# Fitting a helical minibinder to an ASCH domain

A site made of β-strands and loops poses a mixed chemical problem: backbone polar groups, hydrocarbon side chains and charges lie close together, and a partner must make up for the water it displaces from them. Here the site belongs to an ASCH domain-containing protein from Marinifilaceae, and the partner is a 74-residue minibinder that meets it with its second and third helices.

Target sequence: MVRIHFHESFYQDIRLGKKIQTARIDEPHYPLGEAMADFSDGSTLPIEVTGLSFKTINNMSVNEIRKDGFQSKEELWNALIGFYPHLKEEDPLMLVEFRCILN

Starting binder: MSEFVRRLAEILARYGQEYVELLRAFVEFFEGDGSGTLNEILALYIKYVMRFIESPSVLRDLRALLREIERAMQ

A model of the two together, with the target as the first chain:
């Protein structure tokens, strides 16, 4: 079973279905289907990976930005640069779509 | 089915079947939607996976295919 790591601050949004996507740049792809969300505080949530897509920050729609849990492209980009300081706007992002399933 | 998808699958199969399965999965989602340009997504996928591929021959073939796809997008 694949494990996907998240900061603990995302736990409630993922559990409540407010965050259903994450953008990655340096991870191998994930298989579709059942996975485990592992949070930095040691908590976990069962999730299902439902889709994979590839975009640049400028190709993301408003809907895709909101699926990631952000209100604007700038907010998401600032978060991404915080994790990946060398990220450039032309670099591909893997968008992993998922949903929390029964705990 | 796009000739680029087929050629990409052949190259990726030499490195790992999981990459072929992923390619099929997101192409299937894209075709069901019917919007946008498949070539754009293929180019981004190639650029993404090249970060993890260590085979010089697979990388050479991926670069060549990427150039063809990008030319087709202009």

Every structure and every verdict on binding here comes from computation, not experiment. Each trial makes one swap in the current lead, the best binder so far, and is judged against it.

## Trial 1: tyrosine 45 to phenylalanine

Predicted affinity falls sharply on changing tyrosine 45 to phenylalanine. Tyr45, in helix 3, rests against target Phe54, but the variant cannot be placed reliably on the target. The swap removes only a hydroxyl with no evident hydrogen bond to the target, so the contacts do not explain the loss. Tyrosine stays.

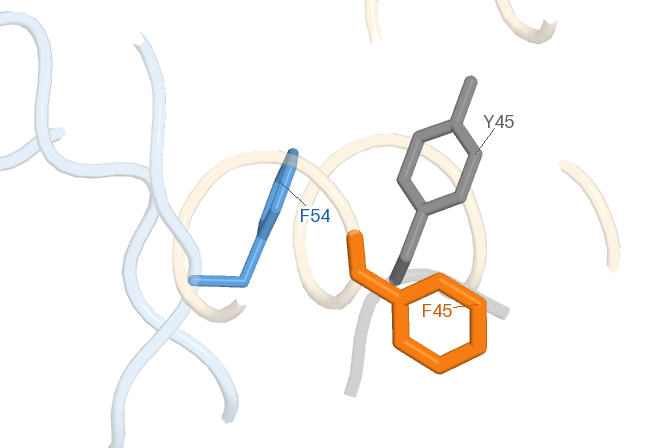
Tyrosine 45 to phenylalanine, overlaid on the earlier pose beside target Phe54, with the old side chain gray, the new one orange and the target blue. Throughout, dashed lines are the polar contacts of just the one model drawn; a bond that most other predictions lack is treated as absent in the text.

## Trial 2: leucine 44 to glutamate

Swapping leucine 44 to glutamate is expected to give a much weaker binder. From helix 3, Leu44 lies against target Phe54, Lys55, Thr56 and Pro92; with glutamate, no dependable complex emerges. Burying a carboxylate there probably costs more than the nearby lysine can repay, and leucine is kept.

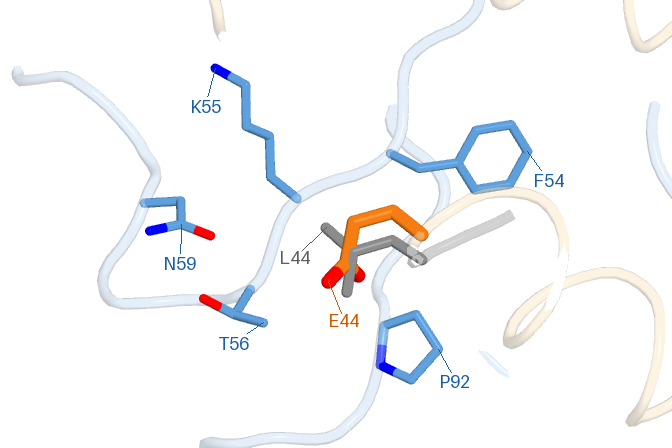
Leucine 44 to glutamate, overlaid on the earlier pose among target Phe54, Lys55, Thr56 and Pro92.

## Trial 3: tyrosine 48 to serine

With tyrosine 48 changed to serine, the modelled interaction gets far weaker. This helix 3 tyrosine touches target Ile25, Glu27, Phe54, Pro92 and Met94, and hydrogen-bonds to the Glu27 backbone. Serine retains a hydroxyl but presumably lacks the reach and surface to do either job. The variant has no trustworthy placement and is set aside.

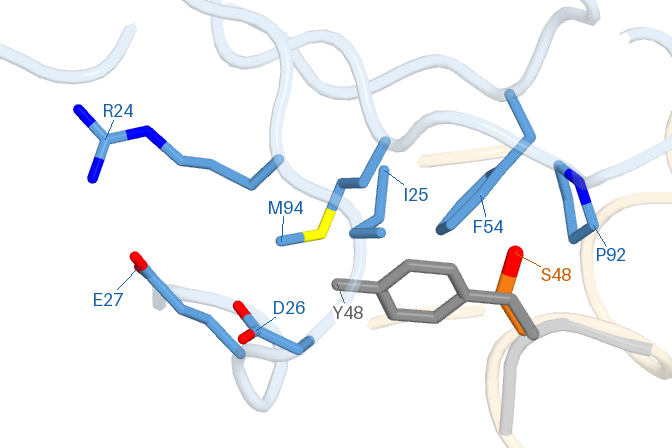
Tyrosine 48 to serine, overlaid on the earlier pose with target Ile25, Glu27, Phe54, Pro92 and Met94.

## Trial 4: glycine 32 to arginine

Changing glycine 32 to arginine makes predicted affinity rise steeply. The helix 2 glycine has no persistent target contact, and arginine only grazes target Thr50. Elsewhere, binder Phe29 trades target Leu32 for Ser53, and binder Ile41 reaches target Phe54.

So light a touch hardly explains so large a gain. Arginine favors helices more than glycine does, so it may steady this segment and reseat its neighbors. The variant becomes the current lead.

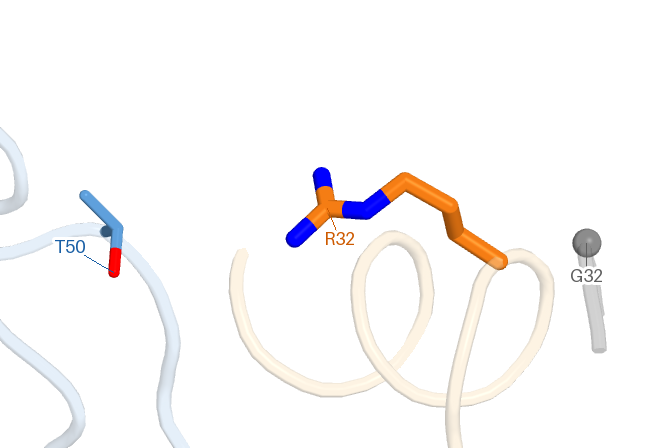
Glycine 32 to arginine beside target Thr50.

## Trial 5: phenylalanine 26 to alanine

The swap of phenylalanine 26 to alanine is expected to yield a stronger binder. The helix 2 ring lies on target Leu52 and Phe54, whereas alanine meets only Phe54, and binder Ile41 loses its contact with that residue. A gain despite reduced contact suggests that the ring crowds the helix against the target strand. Ala26 is carried forward.

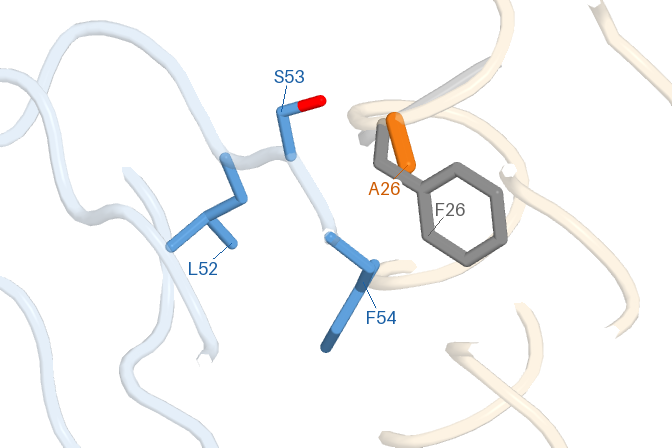
Phenylalanine 26 to alanine opposite target Leu52, Ser53 and Phe54.

## Trial 6: tyrosine 45 to phenylalanine

In a lead that now carries Arg32 and Ala26, changing tyrosine 45 to phenylalanine strengthens the modelled interaction. Either ring sits against target Phe54, so the contacts leave the reversal from trial 1 unexplained. Perhaps the intervening swaps settle the interface in a way that suits a less polar ring. A swap's value evidently depends on its background, and Phe45 joins the current lead.

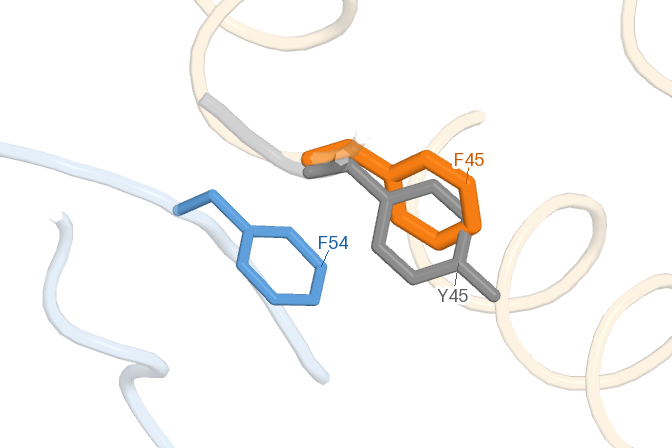
Tyrosine 45 to phenylalanine next to target Phe54.

## Trial 7: alanine 25 to glycine

Predicted affinity falls when alanine 25 is changed to glycine. Alanine's methyl group projects from helix 2 onto target Leu32, while glycine merely brushes target Leu32 and Leu52. Lost hydrophobic contact and a more flexible helix could both contribute. Alanine remains.

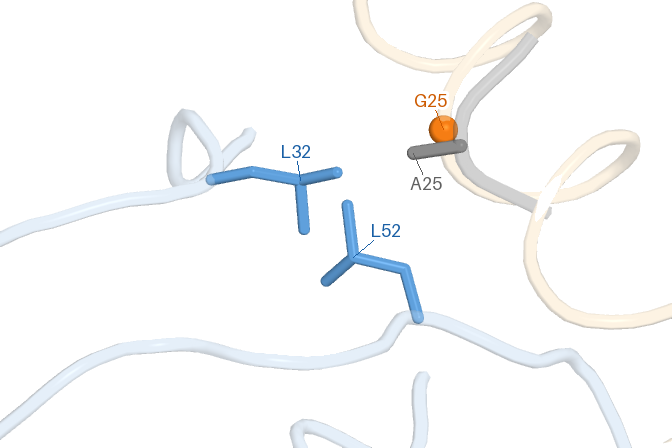
Alanine 25 to glycine near target Leu32 and Leu52.

## Trial 8: phenylalanine 29 to glycine

A weaker binder is expected from swapping phenylalanine 29 to glycine. In the current lead, this helix 2 ring covers target Gly51, Leu52, Ser53 and Glu97, all in strands. Glycine just skims Leu52 and apparently offers nothing in return for the lost packing, so the swap is dropped.

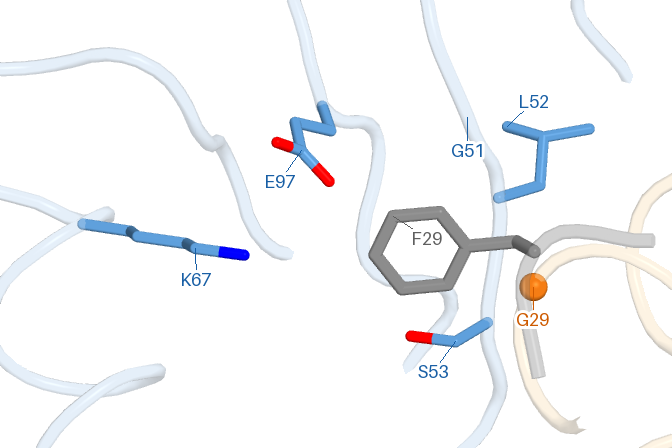
Phenylalanine 29 to glycine over target Gly51, Leu52, Ser53 and Glu97.

## Trial 9: phenylalanine 29 to isoleucine

Changing phenylalanine 29 to isoleucine makes the modelled interaction much weaker. Of the ring's partners, only target Gly51 remains. Hydrophobicity alone seems insufficient: a branched hydrocarbon may fit poorly against the strand, and it cannot hydrogen-bond to the backbone there. The current lead is unchanged.

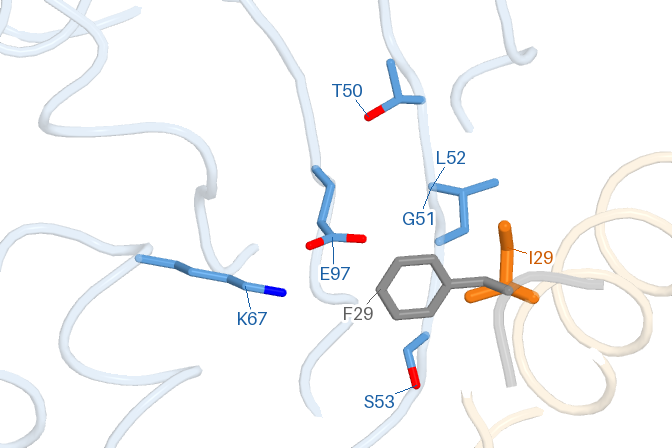
Phenylalanine 29 to isoleucine, with target Gly51, Leu52, Ser53 and Glu97.

## Trial 10: alanine 26 to leucine

On swapping alanine 26 to leucine, predicted affinity falls. Leucine extends the contact from target Phe54 alone to Leu52 and Ser53 as well, but binder Leu22 loses touch with Phe54. As with phenylalanine, bulk at position 26 appears to hinder the surrounding fit. Alanine is retained.

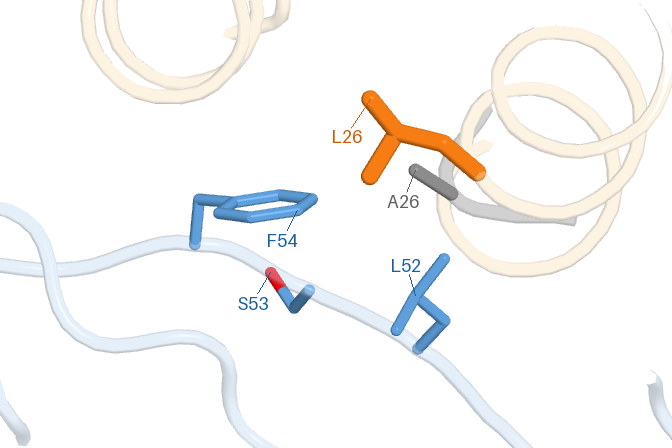
Alanine 26 to leucine facing target Leu52, Ser53 and Phe54.

## Trial 11: leucine 22 to methionine

The modelled interaction gets stronger with leucine 22 changed to methionine. Both side chains reach from helix 2 to target His29, Leu52 and Phe54. With the partners unchanged, the gain may come from a longer, unbranched chain molding itself better between them. Met22 enters the current lead.

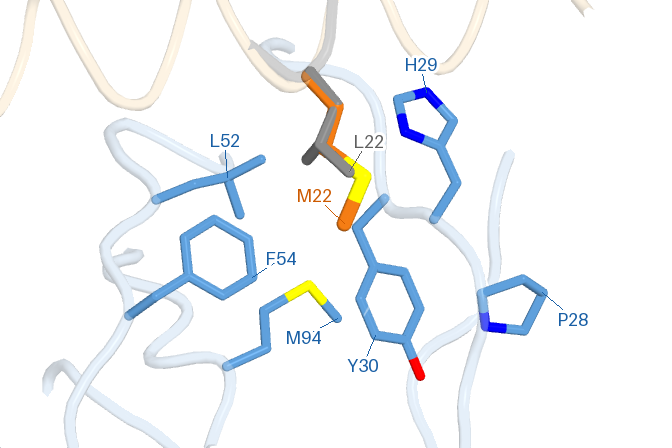
Leucine 22 to methionine among target His29, Leu52, Phe54 and their neighbors.

## Trial 12: methionine 22 to valine

Swapping methionine 22 to valine is expected to produce a weaker binder. Valine still meets target His29, Leu52 and Phe54, while binder Tyr19 gains contact with target His29 and binder Tyr48 with target Leu93. The short, branched side chain probably fills the space less well despite those additions. Methionine stays.

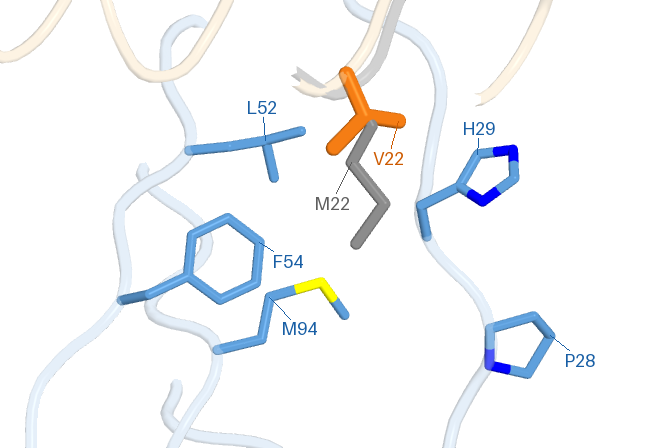
Methionine 22 to valine near target His29, Leu52 and Phe54.

## Trial 13: isoleucine 41 to leucine

Predicted affinity holds about level on changing isoleucine 41 to leucine. This helix 3 position shifts its contact from target Lys55 to Ser53 and Phe54, and a salt bridge that binder Arg32 makes with target Glu97 in the current lead is lost. The effects may offset each other. Isoleucine is kept.

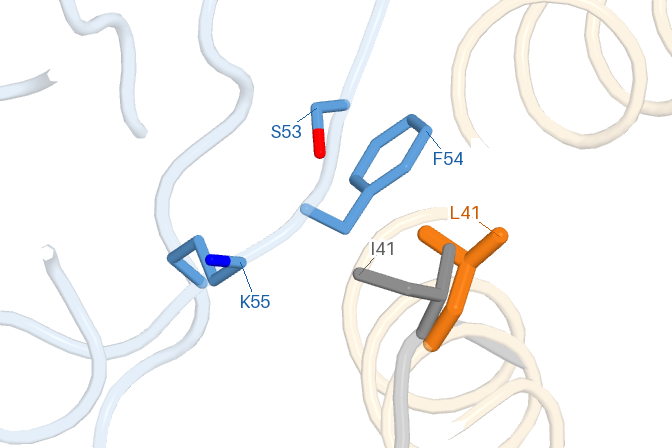
Isoleucine 41 to leucine alongside target Ser53, Phe54 and Lys55.

## Trial 14: phenylalanine 45 to serine

The swap of phenylalanine 45 to serine greatly weakens the modelled interaction. The ring that meets target Phe54 is gone, and the binder's position becomes uncertain. Although the preferred ring depends on the background, a small polar group probably cannot cover this hydrophobic surface. Phe45 remains.

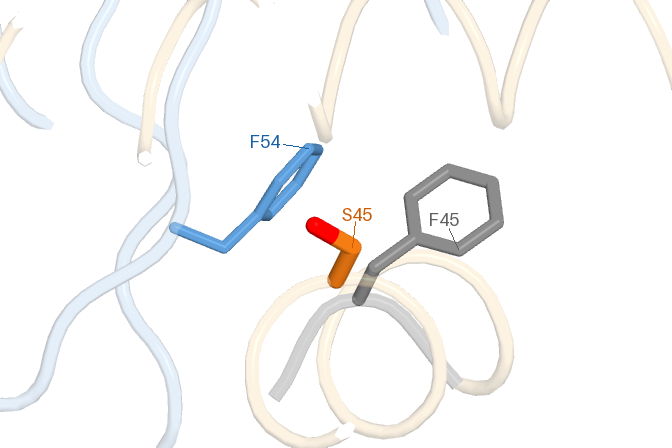
Phenylalanine 45 to serine, overlaid on the earlier pose by target Phe54.

## Trial 15: phenylalanine 29 to threonine

Predicted affinity rises when phenylalanine 29 is changed to threonine. Threonine gives up target Ser53 and Glu97, keeps Gly51 and Leu52, and adds a hydrogen bond to the Leu52 backbone. Like isoleucine, it is β-branched, so their opposite outcomes point to its hydroxyl, perhaps helped by its smaller size.

The gain comes even though binder Arg32 now approaches the like-charged target Lys67, and binder Glu18, Tyr48 and Phe52 lose packing against target His29, Glu27 and Pro28, respectively. Thr29 is carried forward.

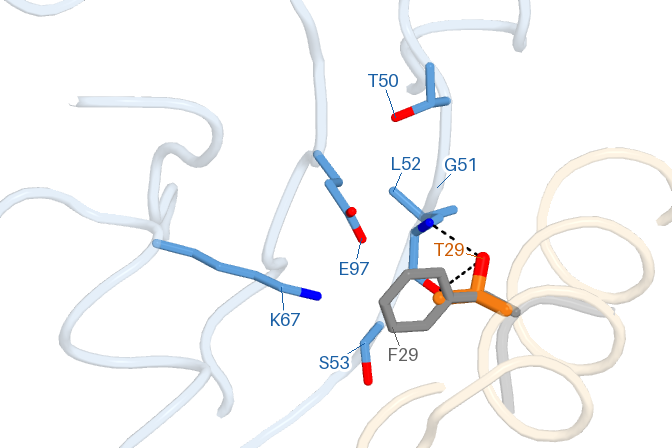
Phenylalanine 29 to threonine, with target Gly51, Leu52, Ser53, Lys67 and Glu97.

## Trial 16: threonine 37 to serine

Changing threonine 37 to serine leaves the modelled interaction much the same. Neither residue makes lasting contact with the target from this loop position. Nearby, binder Ser35 loses a hydrogen bond to target Glu64, which suggests that this bond contributes little. The current lead keeps threonine.

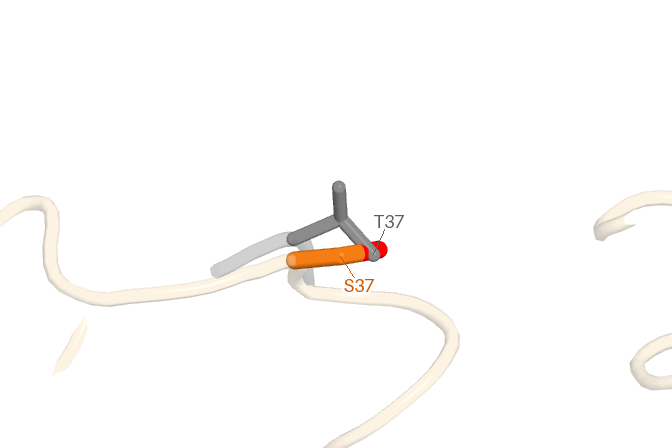
Threonine 37 to serine, with no target residue near enough to be drawn.

## The resulting design

The best design is the lead from trial 15, which differs from the start by Met22, Ala26, Thr29, Arg32 and Phe45. It is expected to be a much stronger binder than the start, and its interface is predicted with confidence.

Final binder: MSEFVRRLAEILARYGQEYVEMLRAAVETFERDGSGTLNEILALFIKYVMRFIESPSVLRDLRALLREIERAMQ

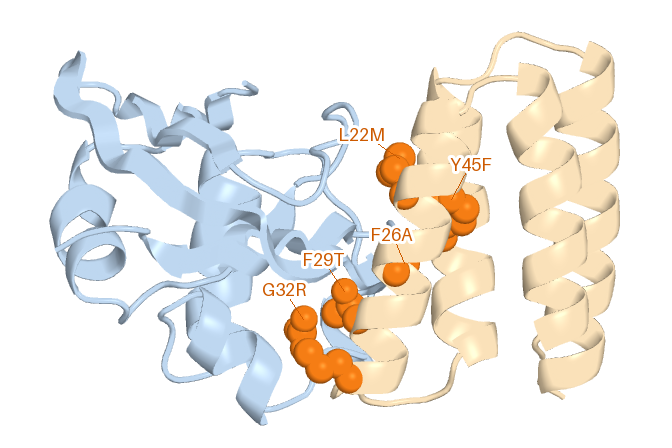
The whole final complex, with the target pale blue, the binder pale orange and the side chains that differ from the start as orange spheres.

## What this target wants from a binder

The predictions favor a hydrophobic cluster around target Phe54. Binder helix 3 supplies leucine at 44, an aromatic ring at 45 (phenylalanine in the final background) and tyrosine at 48, which also hydrogen-bonds to the target backbone.

On binder helix 2, they favor fit over bulk: flexible methionine at 22, alanines at 25 and 26, and threonine at 29 to bond with the backbone of target Leu52. Arginine is strongly preferred to glycine at 32; in the final model it bonds to the backbone of target Thr50 and pairs with target Glu97. The conservative swaps at binder positions 37 and 41 matter little.

The predictions disfavor a binder with glutamate at 44, serine at 45 or 48, valine at 22, a bulky residue at 26, isoleucine at 29, or glycine at 25, 29 or 32.